Q: The target is alpha-ribazole phosphatase from Selenomonadaceae: MVKVVFVRHGQTEWNVSGRYQGQSDVALSAAGLAQAEKLAAEFPVAKLDAIYASDLVRARVTAETVAQRFGLPVQLEPAFRELSFGDWEGLTYEEIVAAWPDAMRNFLAHPDILEVPNGESFPAVQQRALERLHELLAKHEGQTIMIAAHGAVLRTMLAAALHMPLQYLWSIRQFNTAVNIVRYDADGNPTVELLNSTAHLGELR

The starting design is an antibody Fv: VH: QVQLVQSGAEVKKPGASVKVSCKAFGYTFDSHKMHWVRQAPGQGLEWVGWILAAIGLTNYAQKFQGRVTMTRDTSISTAYMELSRLRSDDTAVYYCARRLNGSSGFAIWGQGTMVTVSS VL: DIQMTQSPSSVSASVGDRVTIACRASESILDKLNWYQQRPGKAPQLLIYAASSLQSGVPSRFSGSGSGTDFTLTINSLQPEDFATYYCQQYLTPRWTFGGGTKLEIK

Folding the sequences together gives this model.
């Protein structure tokens, strides 16, 4: 059995301005740093055996903040990077829908078939994230680990844990610093124990 | 075939402006960014900026802010780069280029336009 | 803006030689690096993207490696057509930058 605590990074300036981030290396905002501190102070498990994070700075710093409390190193994992939004990166919803109305329709309604210009597909992101996750599950039997990552890539792994088709992945909300807990048995069968929790933020999120 | 065809060589005096064109073939022009890269004689490559053809949004290298203007005419699938207040060190070959889906680099280049600035 | 530094600025080599060209970023660019070849009088051609991925149609004697700040382009068994100038380019930040180039000359 492995317990995995999945965490989305804290807020960035592009979250505030509504700009698509993808693999652009955007740092946490002051509010995002504060969210990471609250996450660390109110972390939902008493013990962690390992901490993993996407190598993008917003996820790395969120994980490093938690790691200070547990005295653990953060292990960086490119496999958990956000979906590359390619040509959409740095643009707002309004700019994207003006340039690519059909692609934006698919992003909202059919993410499973979306083709982002010079970006990644959701199925490809799910594949790379799950391949690495399964390697980590094999490595951490009997343990509790944390994975810090991003809104789209987390949804792809959570959708898999719920046996949910990727078409519906937007039914899973992921707030900044949201916590999810999934328990995997010895055969890798998942049970979702917590989804999209911001209890550490109180009424602020 | 995806192809970028640029306007011909230009000779300009210092203080003038130049406008280079890049006509696109073989793809949906509106749906892509067009990049501009220049190269002074015997020198390296220098990214100038890009324009998103569908909406005209631009992003310029800091060095060219205030002197470069990128525009397009989607009805003829053509991008333009205008450089104002020319100096002798603006003498260069100016390329348009674009990325292909599935790669992160400039896979398609125009033939280049020589701009000579001489007093 | 992220500064890209190439070394050496030039190298002399013979057909059949192995050559390694270095590129260093002023700060981490993860794996967001491209390599280009430019023959005299021609537009640049993409060789490698994402630090190590070979562009379609590029011979397997070309390879790229590295991440973070330090990257290399390696050419195994040089051919006559490989005598050209090579440029690295980062695409992590919105304002893309090129290295200064490395000229590969016949000895």
């Amino acid at each position: 059995m492995v317990k995995v605590v999945f965490v989305r990074h804290g807020q960035t300036e592009w979250n505030v301005s509504g700009r698509y981030q993808g693999q652009s290396d955007v740092a946490l905002s002051a509010a995002g740093l504060a969210q990471a501190e609250k996450l660390a102070a109110e972390f939902p498990v008493a013990k962690l055996d390992a901490i993993y994070a996407s190598d993008l700075v917003r996820a790395r710093v969120t994980a490093e903040t938690v790691a200070q409390r547990f005295g653990l190193p953060v292990q960086l994992e490119p496999a958990f990077r956000e979906l590359s939004f390619g040509d959409w990166e740095g643009l707002t919803y309004e700019e994207i829908v003006a340039a690519w109305p059909d692609a934006m329709r698919n992003f909202l309604a059919h993410p499973d078939i979306l083709e982002v210009p010079n970006g990644e597909s959701f199925p490809a992101v799910q594949q790379r994230a799950l391949e690495r996750l399964h390697e980590l599950l094999a490595k951490h039997e009997g343990q509790t680990i944390m994975i810090a990552a991003h809104g789209a890539v987390l949804r792809t792994m959570l959708a898999a844990a719920l046996h949910m088709p990727l078409q519906y992945l937007w039914s899973i909300r992921q707030f900044n610093t949201a916590v999810n807990i999934v328990r995997y048995d010895a055969d890798g069968n998942p049970t979702v124990e917590l989804l999209n929790s911001t209890a550490h933020l109180g009424e602020l999120r | 075939q995806v192809q970028l065809v640029q306007s011909g060589a230009e000779v300009k005096k210092p203080g003038a402006s130049v406008k280079v064109s890049c006509k696109a073939f073989g793809y949906t022009f509106d749906s892509h960014k067009m990049h501009w890269v220049r190269q002074a004689p015997g020198q390296g490559l220098e990214w100038v900026g890009w324009i998103l053809a569908a909406i005209g949004l631009t992003n310029y290298a800091q060095k060219f802010q205030g002197r470069v203007t990128m525009t397009r005419d989607t009805s003829i699938s053509t991008a333009y780069m205008e450089l104002s207040r020319l100096r002798s060190d603006d003498t260069a070959v100016y390329y348009c280029a674009r990325r292909l889906n599935g790669s992160s680099g400039f896979a398609i280049w125009g033939q280049g336009t020589m701009v000579t600035v001489s007093s | 803006d992220i500064q890209m530094t190439q070394s050496p600025s030039s190298v002399s080599a013979s057909v059949g030689d192995r050559v390694t060209i270095a590129c260093r970023a002023s700060e981490s660019i993860l794996d967001k690096l491209n390599w280009y070849q430019q023959r005299p009088g021609k537009a640049p051609q993409l060789l490698i993207y994402a630090a190590s991925s070979l562009q379609s149609g590029v011979p397997s004697r070309f390879s790229g490696s590295g991440s973070g700040t330090d990257f290399t382009l390696t050419i195994n068994s040089l051919q006559p057509e490989d005598f050209a100038t090579y440029y690295c380019q980062q695409y992590l930040t919105p304002r893309w930058t090129f290295g200064g180039g490395t000229k590969l000359e016949i000895k």

How does it sit on the target?

A: With each chain numbered sequentially, heavy L52, A54 and I55 in CDR-H2 cover a target helix bearing E95, A98, A99 and W100. The backbone of heavy S31 hydrogen-bonds to W100. On the target's loops, heavy K33 bonds to the backbone of D87, heavy R99 forms a salt bridge with D87 and touches N118, and heavy N101 hydrogen-bonds with N118. Light D31 pairs with target R81, light K32 bonds to Q23, and light L92 rests against D25. These structures and all the outcomes are computed, and none has been checked by experiment.

Q: The first trial is heavy H32→Y + heavy M34→I + light K32→M. Neither heavy residue has a steady target contact, while light K32 bonds to target Q23 close to R81. What happens?

A: The variant ranks higher and becomes the parent sequence, on which further mutations are made. Heavy Y32 lies against target P117 and N118, and light M32 touches Q23 without the hydrogen bond. The ring probably adds useful packing, and methionine may relieve repulsion between the lysine and R81. Heavy I34 makes no steady contact, and this trial cannot divide the credit.

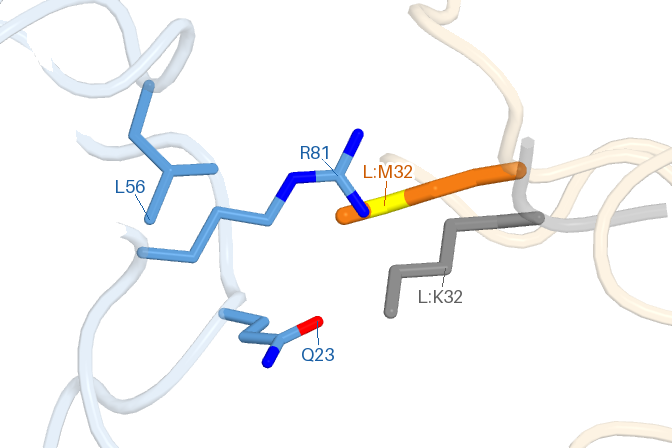
Light K32→M near target Q23, L56 and R81, with the old side chain gray, the new one orange and target residues blue. In every panel, a dashed line is a polar contact in that particular model; only those that persist from model to model count as bonds in the text.

Q: What about heavy L57→N + heavy L100→N + light L92→Y? Heavy L57 grazes target L91 and E95, heavy L100 grazes N118, and light L92 leans on D25.

A: Predicted affinity decreases sharply, so the parent sequence stays. Light Y92 gains a hydrogen bond to target D25, but the new asparagines only brush the target, and heavy K33 loses its bond to the D87 backbone. Replacing two leucines with polar residues may unsettle the heavy loops, though the bulky tyrosine could also be responsible.

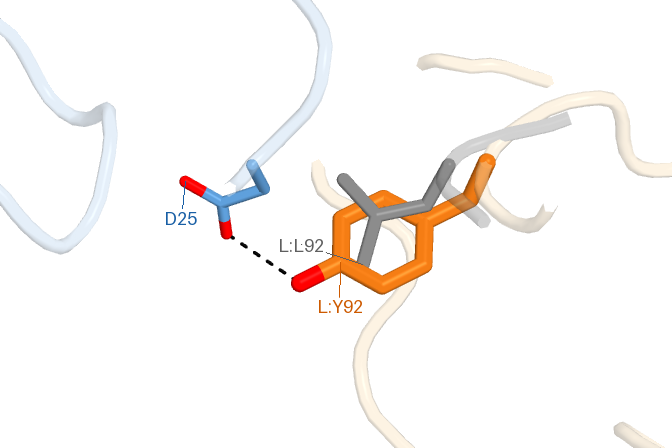
Light L92→Y beside target D25.

Q: In the parent sequence, heavy Y32 touches target P117 and N118, heavy R99 now just rests on N118, and heavy L100 skims it. How does heavy Y32→L + heavy R99→Y + heavy L100→I fare?

A: It scores far below the parent sequence. Heavy L32 has no steady contact, heavy Y99 and I100 hardly reach target N118, and heavy S31 loses its backbone bond to W100. Poorer packing around P117 and N118 is a likely cause, though no single mutation can be blamed.

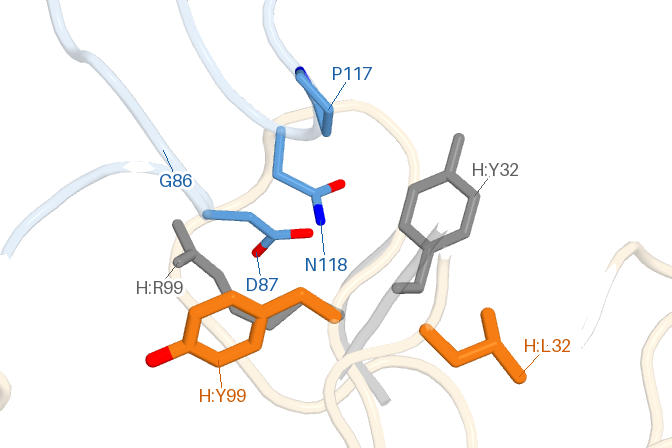
Heavy Y32→L + heavy R99→Y with target G86, D87, P117 and N118.

Q: Heavy D30, in CDR-H1, has no lasting contact with the target. What does heavy D30→T do?

A: The ranking is essentially unchanged, and the mutation is not kept. Threonine makes no lasting contact either, which suggests that the negative charge here matters little.

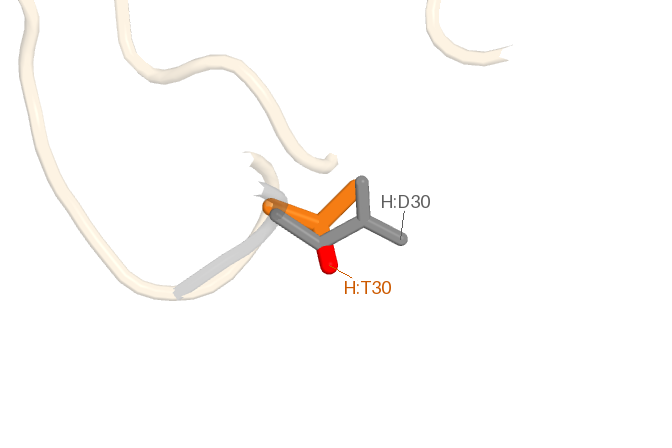
Heavy D30→T, with no target residue close enough to draw.

Q: And heavy I55→L + heavy L57→K + heavy R99→G? Heavy I55 sits against target E95, A98 and A99, heavy L57 brushes L91 and E95, and heavy R99 meets N118.

A: This combination ranks far lower and is dropped. It cannot be placed reliably on the target, so its contacts are unknown. Glycine removes a contacting side chain and may loosen CDR-H3, while leucine's different branching might fit the helix less well, but both ideas are conjecture.

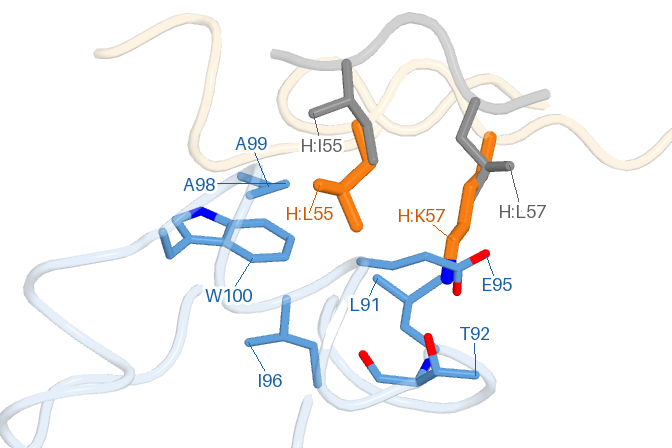
Heavy I55→L + heavy L57→K, overlaid on the parent sequence's pose, near target L91, E95, A98, A99 and W100.

Q: Heavy Y32→H restores the starting residue where tyrosine lies against target P117 and N118. What is the result?

A: The reversal is predicted to diminish binding, so tyrosine stays. Histidine only grazes target D87 and N118. This isolates one mutation from the first trial and supports a contribution from heavy Y32, probably because its larger ring reaches the proline, a good partner for aromatic side chains.

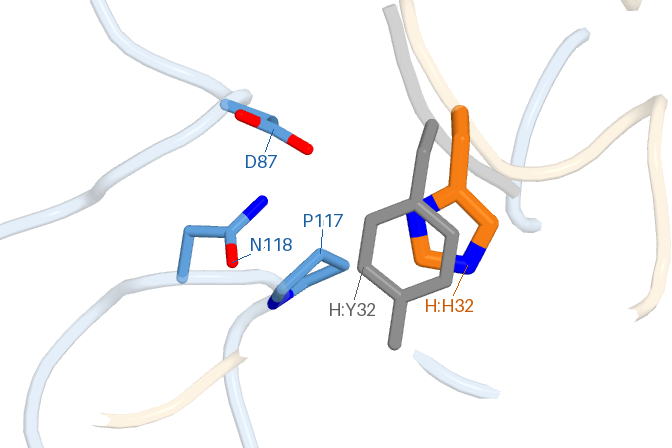
Heavy Y32→H beside target D87, P117 and N118.

Q: Light L30, in CDR-L1, rests against target D55. How does light L30→H compare?

A: It scores below the parent sequence and is set aside. Histidine still touches target D55 and adds hydrogen bonds to its backbone and to D25, so the contacts do not explain the loss. One possibility is that the new bonds fail to repay the cost of stripping water from polar groups.

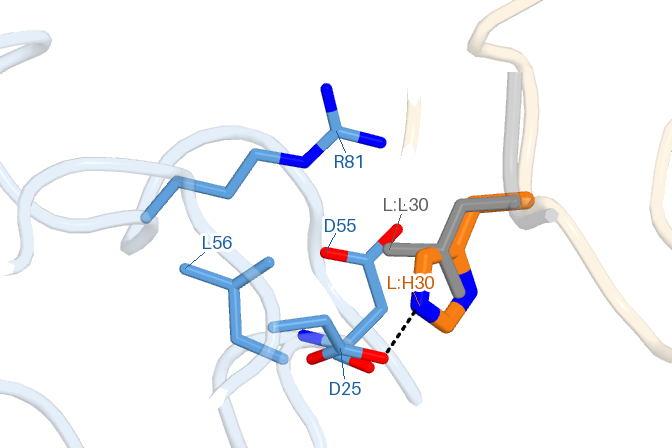
Light L30→H among target D25, D55, L56 and R81.

Q: What comes of heavy D30→T + light S53→N + light L92→H? Of the old residues, only light L92 steadily touches the target, at D25.

A: Predicted affinity increases, and all three mutations enter the parent sequence. Light H92 keeps the packing against target D25 and adds a hydrogen bond to it, while heavy T30 and light N53 have no steady contacts. Since heavy D30→T alone is neutral, the histidine is the likeliest contributor, though an effect of light N53 cannot be excluded.

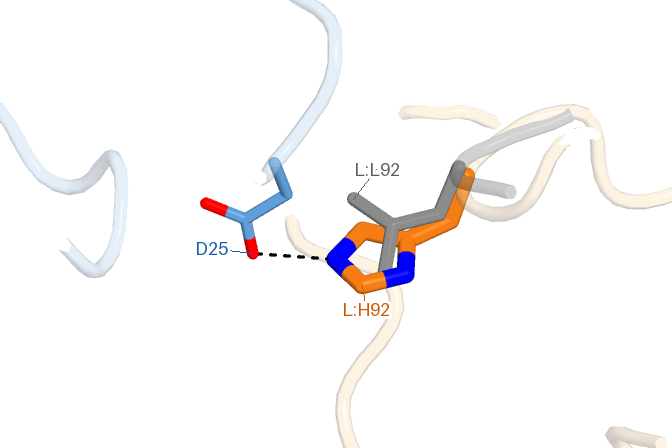
Light L92→H next to target D25.

Q: Light H92 now both touches and hydrogen-bonds to target D25. What does light H92→F do?

A: That variant ranks much lower, and histidine remains. Phenylalanine still lies against D25 but cannot hydrogen-bond to it, so the carboxylate seems to prefer a polar partner. A bond here does not guarantee a gain, however: light Y92 makes one too, in a combination that scores poorly.

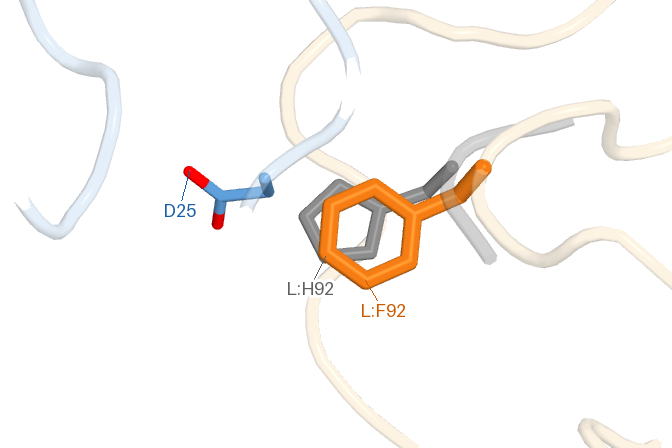
Light H92→F facing target D25.

Q: How about heavy Y32→N + heavy L52→F + heavy R99→Q? Heavy Y32 covers target P117 and N118, heavy L52 meets W100, and heavy R99 touches N118.

A: Together they are predicted to diminish binding greatly, and none is kept. No dependable pose emerges. Losing the tyrosine plausibly hurts, as it does with histidine in its place, but the effects of the other mutations cannot be separated.

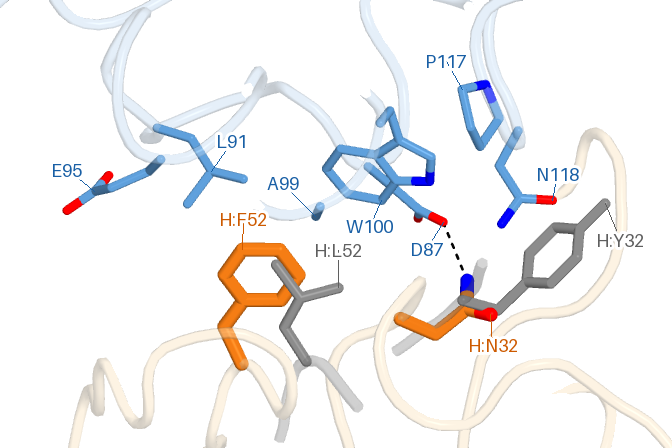
Heavy L52→F + heavy Y32→N with target residues including D87, A99, W100, P117 and N118.

Q: What if the mutation is heavy L52→T alone, at the leucine that lies against target W100?

A: Predicted affinity decreases steeply, so leucine is retained. Threonine makes no steady target contact. It is shorter and more polar, and probably cannot supply the hydrophobic surface that the tryptophan ring favors.

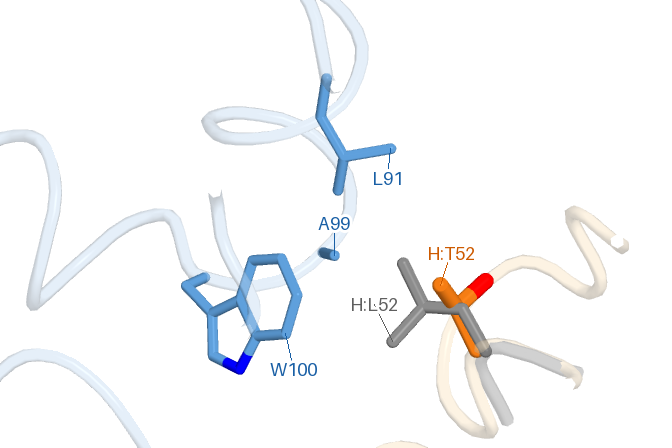
Heavy L52→T near target L91, A99 and W100.

Q: Its neighbor, heavy A53, has no stable target contact. How does heavy A53→P turn out?

A: It scores above the parent sequence and takes its place. Proline has no stable contact either, so direct contacts offer no explanation. Because proline restricts the backbone, it may hold CDR-H2 in a shape that presents the neighboring side chains to the helix.

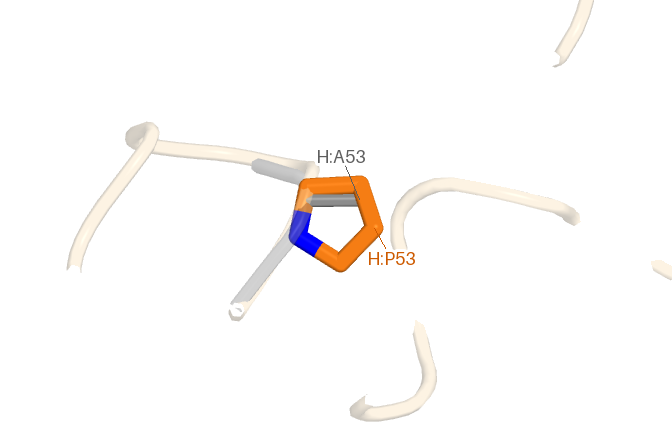
Heavy A53→P, with no target residue near enough to show.

Q: Heavy A54 sits against target A99. What follows from heavy A54→L?

A: The design ranks far lower, and alanine stays. Leucine still touches A99, but heavy I55 loses its contact with target E95. The larger side chain likely shifts the loop where it closely approaches the helix.

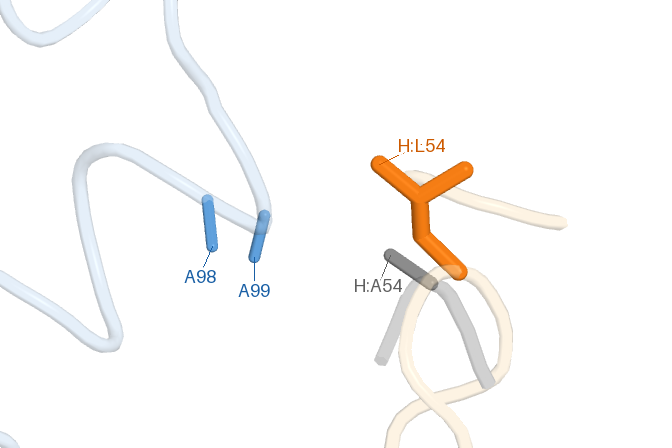
Heavy A54→L beside target A98 and A99.

Q: What about light L30→Y + light H92→F + light T93→G? Light L30 now contacts target D55 and L56, light H92 bonds to D25, and light T93 has no steady contact.

A: This trial scores far below the parent sequence and is discarded. Its placement is too uncertain to read contacts from. Light H92→F is already costly alone and is a reasonable suspect, while the shares of tyrosine and glycine are unknown.

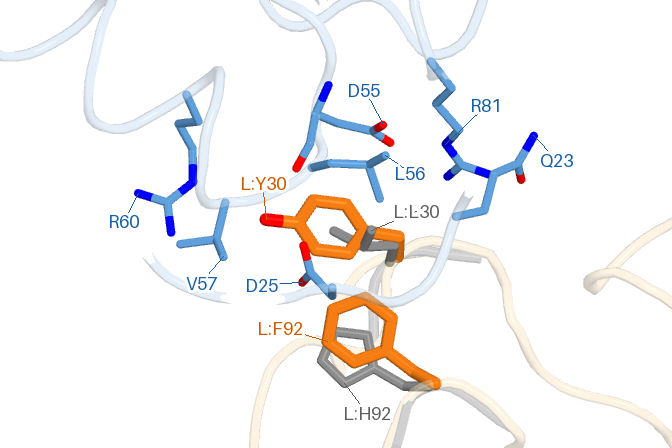
Light L30→Y + light H92→F, overlaid on the parent sequence's pose, near target Q23, D25, D55, L56 and R81.

Q: And heavy W50→F + heavy I55→F + heavy N101→L? Heavy W50 skims target L91, heavy I55 lies along E95, A98 and A99, and heavy N101 hydrogen-bonds with N118.

A: The set is predicted to diminish binding severely, leaving the parent sequence in place. There is no trustworthy pose to inspect. Leucine lacks the amide that can bond to the target N118 backbone, and phenylalanine at heavy 55 may crowd the helix, but neither mutation is tested alone.

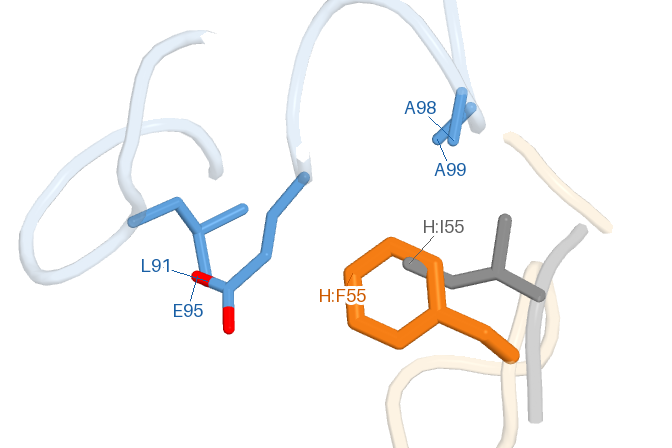
Heavy I55→F with target L91, E95, A98 and A99.

Q: Which design is best overall?

A: It is the parent sequence left by the heavy A53→P trial: VH: QVQLVQSGAEVKKPGASVKVSCKAFGYTFTSYKIHWVRQAPGQGLEWVGWILPAIGLTNYAQKFQGRVTMTRDTSISTAYMELSRLRSDDTAVYYCARRLNGSSGFAIWGQGTMVTVSS VL: DIQMTQSPSSVSASVGDRVTIACRASESILDMLNWYQQRPGKAPQLLIYAASNLQSGVPSRFSGSGSGTDFTLTINSLQPEDFATYYCQQYHTPRWTFGGGTKLEIK

It carries heavy D30→T + H32→Y + M34→I + A53→P and light K32→M + S53→N + L92→H. It ranks far higher than the starting design, and its interface is predicted with confidence.

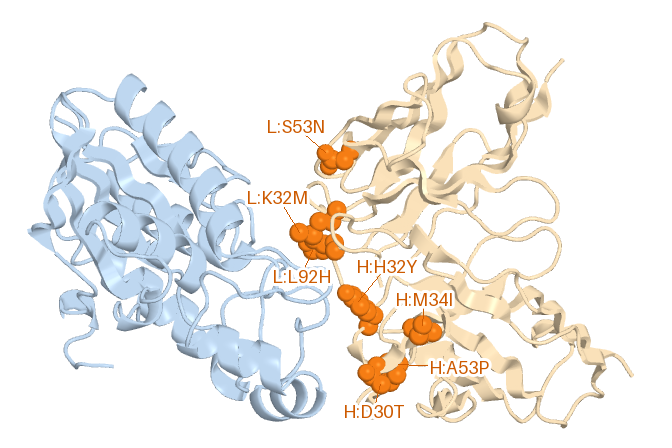
The whole final complex, with the target pale blue, the binder pale orange and side chains that differ from the start as orange spheres.

Q: What does this target want from a binder?

A: Along the target helix, the predictions favor closely fitted hydrophobic side chains: leucine at heavy 52 against W100, a small alanine at heavy 54 against A99, and proline between them. On the target loops, they favor tyrosine at heavy 32 over P117 and N118, leucine at light 30 against D55 and L56, and a hydrogen-bonding histidine at light 92 beside D25.

The best model also has heavy I55 on the helix, heavy R99 and N101 bonding to the target N118 backbone, and an uncharged light M32 against Q23, although these positions are varied only in combinations. Heavy S31, heavy K33 and light D31 hold target W100, D87 and R81 respectively, and are never varied.

The predictions argue against bulk at heavy 54, a short polar residue at heavy 52, smaller replacements for heavy Y32, and phenylalanine at light 92. They also caution against choosing a residue only for its extra hydrogen bonds, since histidine at light 30 adds them and still ranks lower.